# A helical minibinder against acyloxyacyl hydrolase

The starting design is a 92-residue minibinder that lays two helices across the β-strands of its target, acyloxyacyl hydrolase from a Rhodospirillaceae bacterium.

Starting design: MSNKQQKSLLKFFLEAAEILQKILENKLKEVEKELKEASDEEEKEDLKEEIKILKIFLGFIELFIDALEKQLEKADDEDDDDDDDKKKKKHN

Target (possibly one domain of the protein): MAVCSVAAAPVAAEEDPPFLSIRGGGFDVNDDETTAVFGVEYRSDYKDLYLAPMVGGFVTAEGGLYGYAGVFLDVNLGERVVVRPSFSVGAFSNGGGKDLGGVVEFRSAISVAWRFDDRSRLGLEISHLSNAGIYDSNPGTENITLNYSIPIDHLF

Predicted starting complex, target first:
């Protein structure tokens, strides 16, 4: 009956590596201005009460540009599935595409990903940008992307 | 943003998507090899689930690549058709 390997359930918060993630998919998928988007994101391994910092950005095929910093939380569902809510603030430039009403935009996202044995992750992410009514209008946008994340703790 | 700049971005997106496709294809090959060599039934089932997930996402990536190729083709066609007459090419 002795459990020999409490270390076999490593505290994911202390054992999670930092990640570099790329994403691609559709920007503004809920209206007539849908276009392609590509993004990158760094997710830190530092955690305080399970929240960890991240920074990232994306560019749309119509020239939209967004850079952001925020926090995320990993929720493990079994051995393989990770659900990741996140919230960020950043700066948006429409680049000739959809106008979001102002430069300051808040990003909320949720991701569902599969964890591979090499610790890489592959998933889908839905996100929403809103200026929270800071400006005269708040059109908002919804994005859907595929996300691939690799651990980068071995790069050093 | 100009049509030339948009085409450059679409080509970059396409290259990035194709690189990810290759990464996932290689990962699928590695998992399929591991499945052939596995003897434990729990390990086999885990590897089969992983193969299924990889194939689903490879399908998504292929759809995204197809959409990017179509958007790039549209940008190329607009470049040719949006020359108002061949005169604009000769004016400058």
């Amino acid at each position: 009956m002795a459990v020999c390997s409490v270390a076999a359930a490593p505290v994911a918060a202390e054992e999670d590596p930092p990640f570099l993630s790329i994403r691609g998919g559709g920007f503004d998928v809920n209206d007539d201005e849908t276009t392609a988007v590509f993004g990158v994101e760094y997710r830190s391994d530092y955690k305080d009460l399970y929240l960890a910092p991240m920074v990232g950005g994306f560019v749309t095929a119509e020239g939209g540009l967004y850079g952001y910093a925020g926090v995320f939380l990993d929720v493990n569902l079994g051995e393989r599935v990770v659900v990741r809510p996140s919230f960020s603030v950043g700066a948006f430039s429409n680049g000739g595409g959809k106008d979001l009403g102002g430069v300051v935009e808040f990003r909320s996202a949720i991701s569902v990903a599969w964890r591979f044995d090499d610790r890489s992750r592959l998933g889908l992410e839905i996100s929403h940008l809103s200026n929270a009514g800071i400006y005269d209008s708040n059109p908002g946008t919804e994005n859907i992307t595929l996300n691939y994340s690799i651990p980068i703790d071995h790069l050093f | 943003m100009s049509n030339k700049q948009q085409k450059s971005l679409l080509k970059f997106f396409l290259e990035a998507a194709e690189i990810l496709q290759k990464i996932l294809e290689n990962k699928l090959k590695e998992v399929e090899k591991e499945l052939k060599e596995a003897s434990d039934e729990e390990e086999k089932e885990d590897l089969k689930e992983e193969i299924k997930i990889l194939k689903i996402f490879l399908g998504f990536i292929e759809l995204f690549i197809d959409a990017l190729e179509k958007q790039l083709e549209k940008a190329d066609d607009e470049d040719d058709d949006d020359d108002d007459d061949k005169k604009k090419k000769k004016h400058n």

On binder helix 1, F13 sits over target residues A36 to F38 and V59 to A61, flanked by binder L9, L10, F12 and A16. Further along, binder L20, I23, L24 and K27 cover the area around target L122 and Y148. Helix 2 runs back across the sheet, from target R80, W114 and F116, past L146, to G24, G25 and T35.

All structures and binding outcomes here are model predictions, and experiments might show something different.

## The ends of the interface

The first mutant combines M1->R and A16->E, and it ranks far worse than the starting design. Binder M1 originally rests against target loop residues E62 and G63, and binder A16 against target F38. The mutant cannot be placed on the target with confidence, so its contacts are unknown. A carboxylate pressed against a phenyl ring is a plausible cost, but the two edits are not separated.

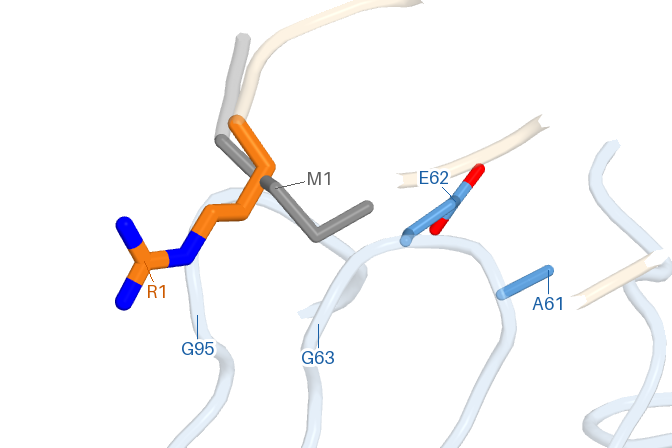
Binder edit M1->R near target A61, E62 and G63, with the old side chain in gray, the new one in orange and target residues in blue. These views use one predicted model apiece and draw its polar contacts as dashes; some don't hold up in repeat predictions, and the text doesn't count them.

E50->V, on its own, is predicted to impair binding severely. Binder E50 lies against target F116, and with valine there is no reliable bound arrangement. A hydrophobic residue might seem a natural partner for a ring, but valine is short, β-branched and less favorable in a helix. Glutamate may offer both better reach and a steadier helix.

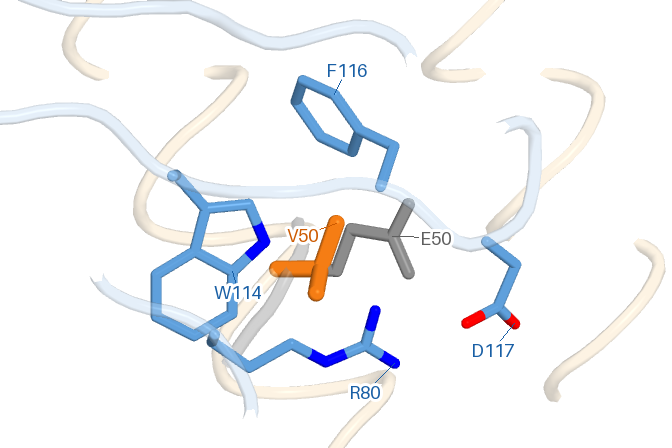
Binder edit E50->V, laid onto the earlier design's pose, with target R80, W114 and F116.

## Around target Y148 and L122

The mutant with I23->M and I53->V scores below the starting design. Both binder positions keep their partners, 23 meeting target Y148 and 53 meeting target W114. Elsewhere, binder K27 loses its contact with Y148, and binder E34 comes close to the like-charged target D117. These shifts may outweigh a new salt bridge between binder E50 and target R80.

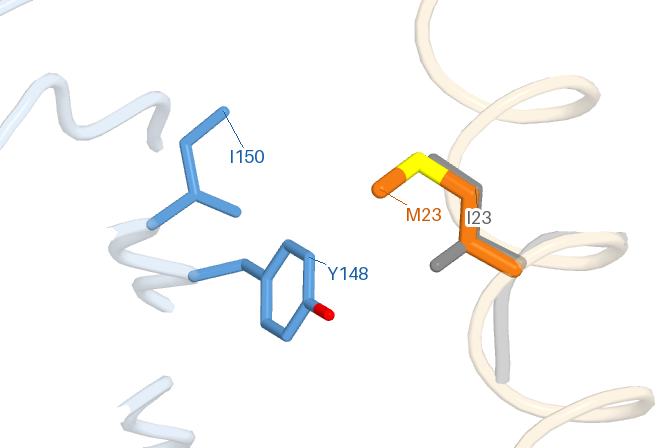
Binder edit I23->M beside target Y148 and I150.

L24->I is predicted to improve binding, and this mutant becomes the best design so far. Either side chain touches target L122, and the only contact lost is the salt bridge from binder D46 to target R80. The contacts do not explain the gain, although the differently branched isomer may fit more snugly. The salt bridge appears dispensable.

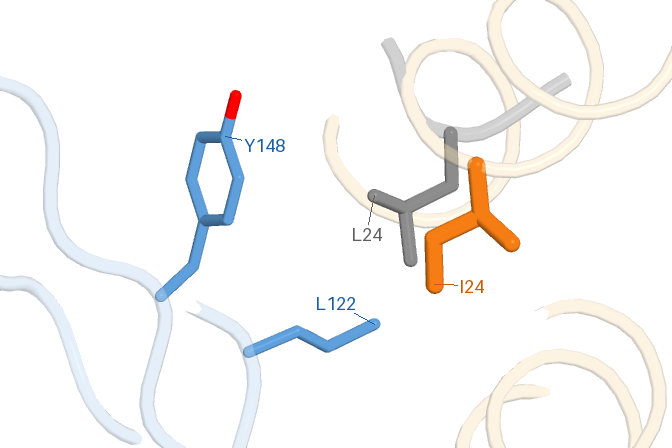
Binder edit L24->I with target L122 and Y148.

## Target F38, the nearby loop and the central strands

With I24 carried forward, the pair F12->Y and E50->R underperforms in silico by a wide margin. Binder F12 and E50 originally lean on target F38 and F116, respectively, and the mutant has no trustworthy placement. One edit adds a hydroxyl at an aromatic contact, while the other puts a positive charge near target R80. Either could be responsible.

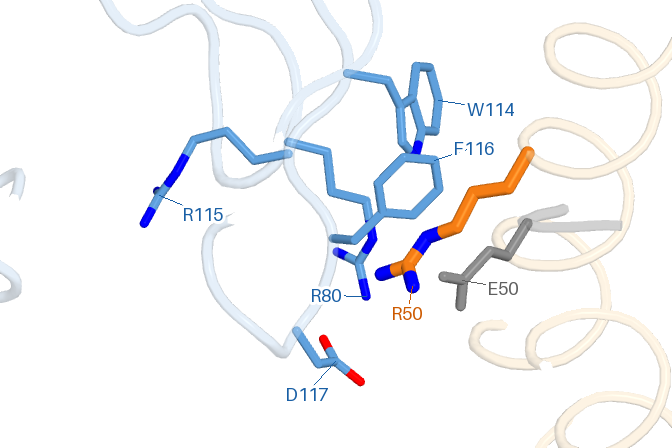
Binder edit E50->R among target R80, W114, R115 and F116.

Combining L9->N with A16->M is expected to reduce affinity sharply. Binder L9 gives up its hydrophobic contact with target V59, and the asparagine instead touches target A61 and hydrogen bonds to its backbone. Binder M16 still reaches target F38, but binder F12 no longer does, and binder Q6 loses its own bond to A61. The methionine may crowd out F12, while the asparagine seems merely to replace an existing hydrogen bond.

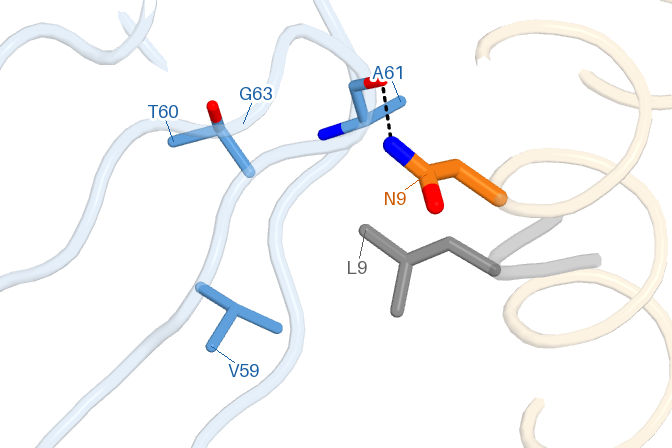
Binder edit L9->N next to target V59, T60 and A61.

F57->Y together with I61->L ranks far worse than the best design so far. In that design, binder F57 covers target L122, G123 and L146, and binder I61 also touches L146. No dependable complex emerges for the mutant. Both edits look conservative, but a hydroxyl may be hard to bury on this nonpolar patch, and a contribution from the leucine cannot be excluded.

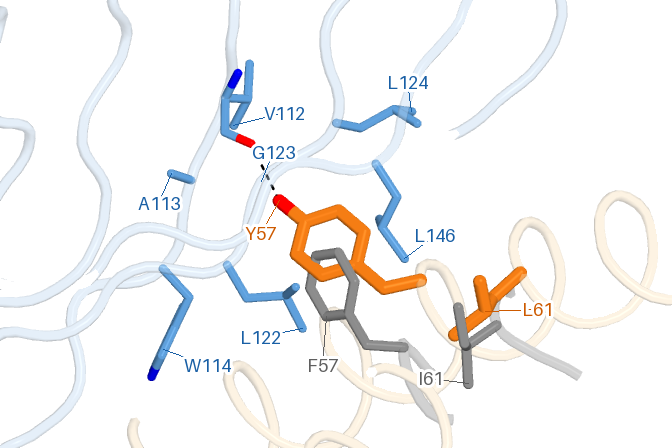
Binder edits F57->Y and I61->L over target W114, L122, G123, L124 and L146.

M1->Q leaves predicted binding essentially unchanged and is not kept. Where binder M1 rests on target E62 and G63, glutamine only grazes those residues and target G95 and G96. Binder L9 gains a contact with target A61 as binder Q6 loses its hydrogen bond there. The methionine's loop contacts therefore seem to contribute little.

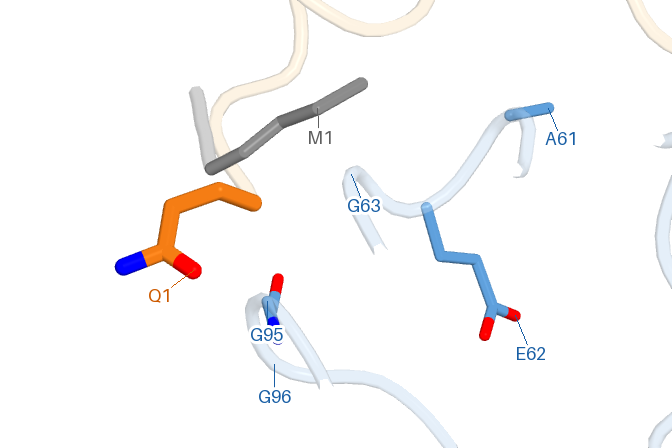
Binder edit M1->Q near target E62, G63, G95 and G96.

## The hydrophobic face from target W114 to Y148

A mutant carrying I23->L and L54->A scores far below the best design so far. Before the edits, binder I23 contacts target Y148 and binder L54 contacts target F116; afterward, the binder's position is uncertain. Alanine removes most of a hydrophobic side chain and could leave a gap over F116, though the altered shape at position 23 may also matter.

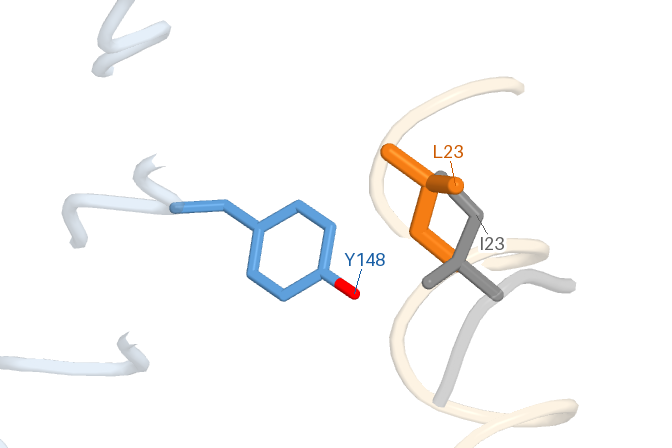
Binder edit I23->L beside target Y148.

I24->L with I53->V ranks about level with the best design so far, which keeps I24 and I53. The edited positions still touch target L122 and W114, respectively. Binder D46 and E50 gain salt bridges to target R80, while binder E49 leaves W114. Since undoing the earlier edit costs nothing evident here, the advantage of I24 may depend on context. This mutant also differs from the one with I23->M and I53->V only at position 23, which points to methionine as the liability in that pair.

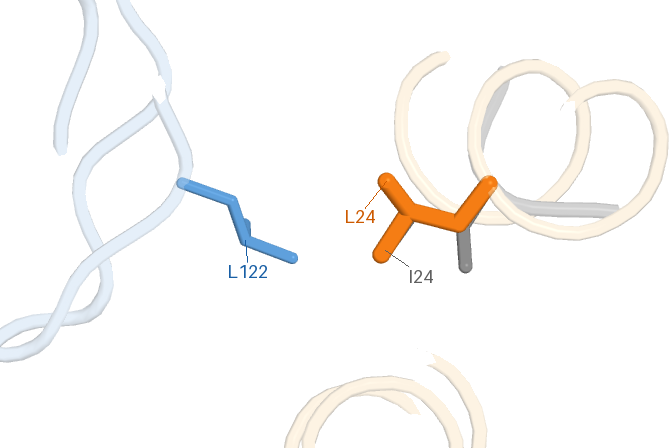
Binder edit I24->L against target L122.

L20->K is predicted to impair binding greatly. Binder L20 sits against target Y148, well inside the interface, and the lysine mutant finds no convincing way to dock. The likely reason is that a charged amine must shed water to enter this largely hydrophobic area, with little to compensate for the loss.

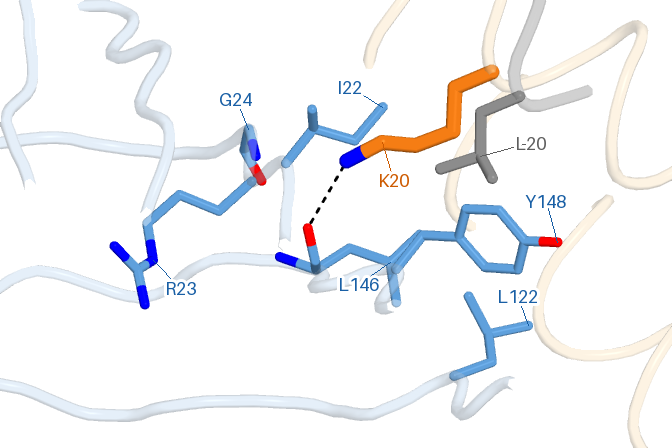
Binder edit L20->K facing target L122, L146 and Y148.

For F60->D, the expected result is a large reduction in affinity. Binder F60 lies on target L146, whereas the mutant's contacts cannot be assigned reliably. Aspartate replaces a broad nonpolar ring with a short charged group and is a poor helix former, so both the interface and helix 2 may suffer.

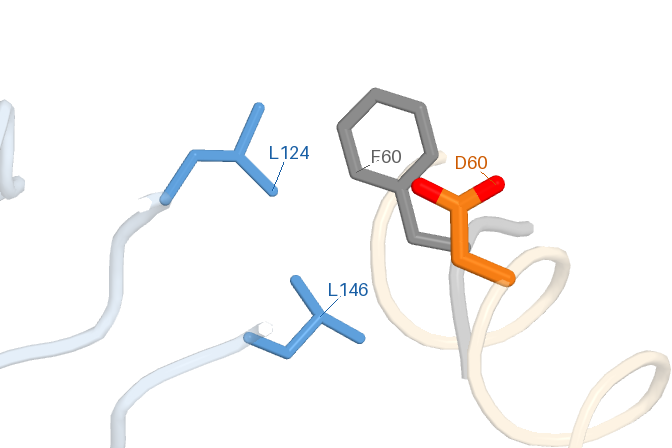
Binder edit F60->D with target L124 and L146.

## Target G24 and G25, and the polar rim

K27->Q paired with F64->M ranks far worse than the best design so far. Binder K27 forms a salt bridge with target D118, hydrogen bonds to target S120 and touches target Y148. Binder F64 covers target G24 and G25, whose lack of side chains lets a ring lie close to the backbone. The mutant yields no credible bound structure, and the lost charge, the lost ring or both could account for that.

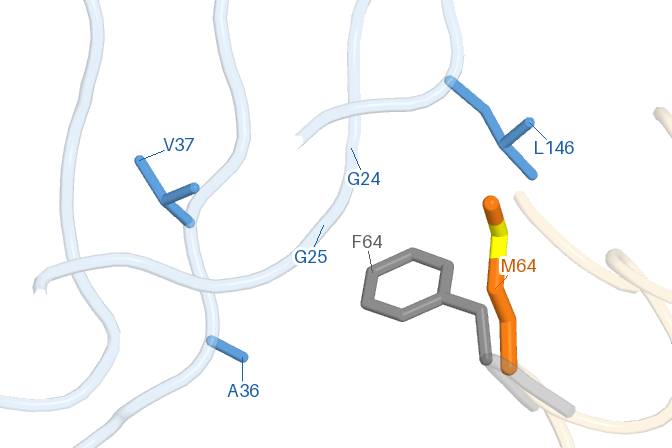
Binder edit F64->M, laid onto the earlier design's pose, with target G24, G25, A36 and V37.

The mutant with I61->D and F64->Y outperforms the best design so far in silico, and both edits are carried forward alongside I24. Binder Y64 stays over target G24 and G25 and adds a hydrogen bond to the backbone of target V37. Binder D61 retains the contact that isoleucine makes with target L146, and binder L20 now reaches L146 too. The new hydrogen bond is an appealing explanation, since aspartate is no obvious partner for leucine, but neither edit is tested alone.

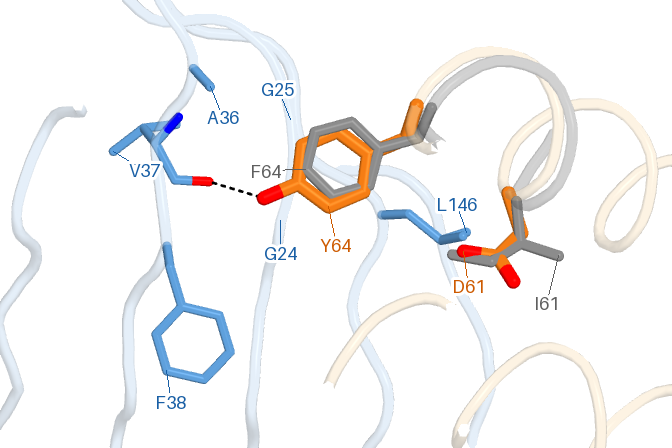
Binder edits F64->Y and I61->D over target G24, G25, V37 and L146.

On this new background, L9->N with K27->H scores far below the best design so far. Binder N9 again abandons target V59, now hydrogen bonding to the backbone of target T60 and A61. Binder H27 keeps a contact with target F116 and bonds to target Y148, but lacks the lysine's links to target D118 and S120.

Elsewhere, binder Q6 and Q71 lose backbone bonds to the target, binder E50 trades its contact with target F116 for a bond to target W114, and binder E34 nears the like-charged target D117. Binder Y64 gains a bond to the backbone of target G25. The new hydrogen bonds apparently do not repay the lost hydrophobic contacts and salt bridge.

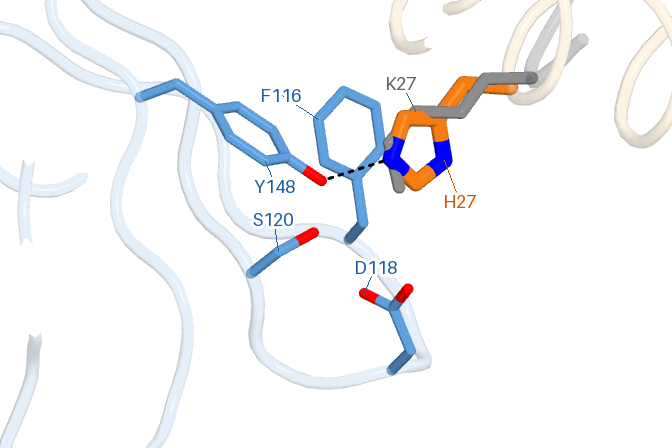
Binder edit K27->H among target F116, D118, S120 and Y148.

Together, Q6->K and K52->A are expected to reduce affinity. Binder position 6 exchanges its hydrogen bond to the backbone of target A61 for a salt bridge with target E62. Binder position 52 has no lasting contact with the target in either form, and binder Q71 loses its bonds to target T35 and A36. A salt bridge at the rim, probably exposed to water, may be worth less than the hydrogen bonds lost, although K52->A could act indirectly.

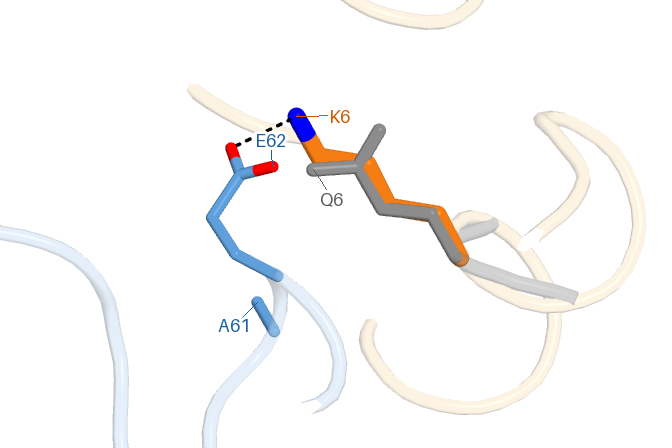
Binder edit Q6->K beside target A61 and E62.

D46->E makes no appreciable difference to the ranking and is not adopted. Binder D46 has no consistent target partner in the best design so far, and the longer glutamate approaches the like-charged target E79. Any repulsion seems mild, perhaps because water screens charges at this edge.

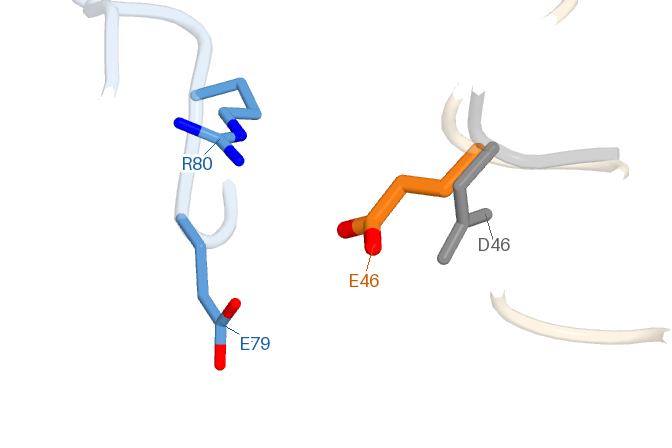
Binder edit D46->E near target E79 and R80.

## The whole interface

The best design overall carries L24->I, I61->D and F64->Y. It ranks far better than the starting design, and its interface is predicted with confidence.

Final design: MSNKQQKSLLKFFLEAAEILQKIIENKLKEVEKELKEASDEEEKEDLKEEIKILKIFLGFDELYIDALEKQLEKADDEDDDDDDDKKKKKHN

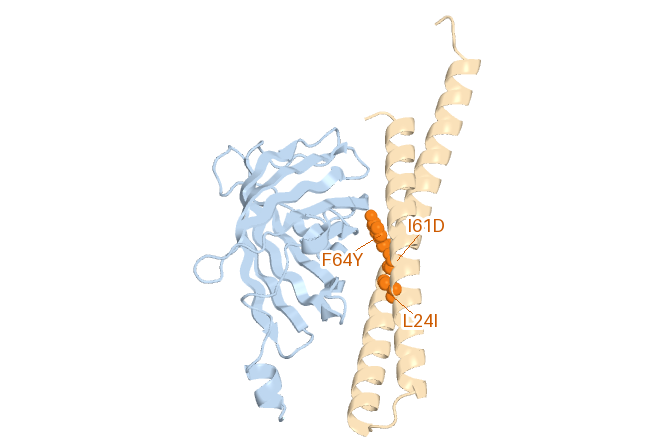
The final complex, with the target in pale blue, the binder in pale orange and side chains that differ from the start as orange spheres.

The predictions favor a continuous hydrophobic face across the target's strands. On binder helix 1, this means L9 against target V59, F12 and a small A16 against target F38, and aliphatic residues at 20, 23 and 24 around target L122, L146 and Y148. Binder F13 makes broad contact but is never edited. On helix 2, binder L54, F57 and F60 continue the face, and position 64 appears to suit an aromatic ring over target G24 and G25. Tyrosine there also bonds to the target's backbone, though its benefit is seen only together with binder D61.

Around that face, the predictions favor keeping binder E50 against target F116 and, on evidence from paired edits, binder K27 for target D118 and S120 and binder Q6 for the backbone of target A61. Binder positions 1 and 46 tolerate glutamine and glutamate, respectively, and 53 appears to accept valine. The clearest things to avoid are charged replacements for binder L20 or F60 and valine at binder position 50. More tentatively, the predictions disfavor giving up an established hydrophobic contact or backbone hydrogen bond for a new polar contact at the rim.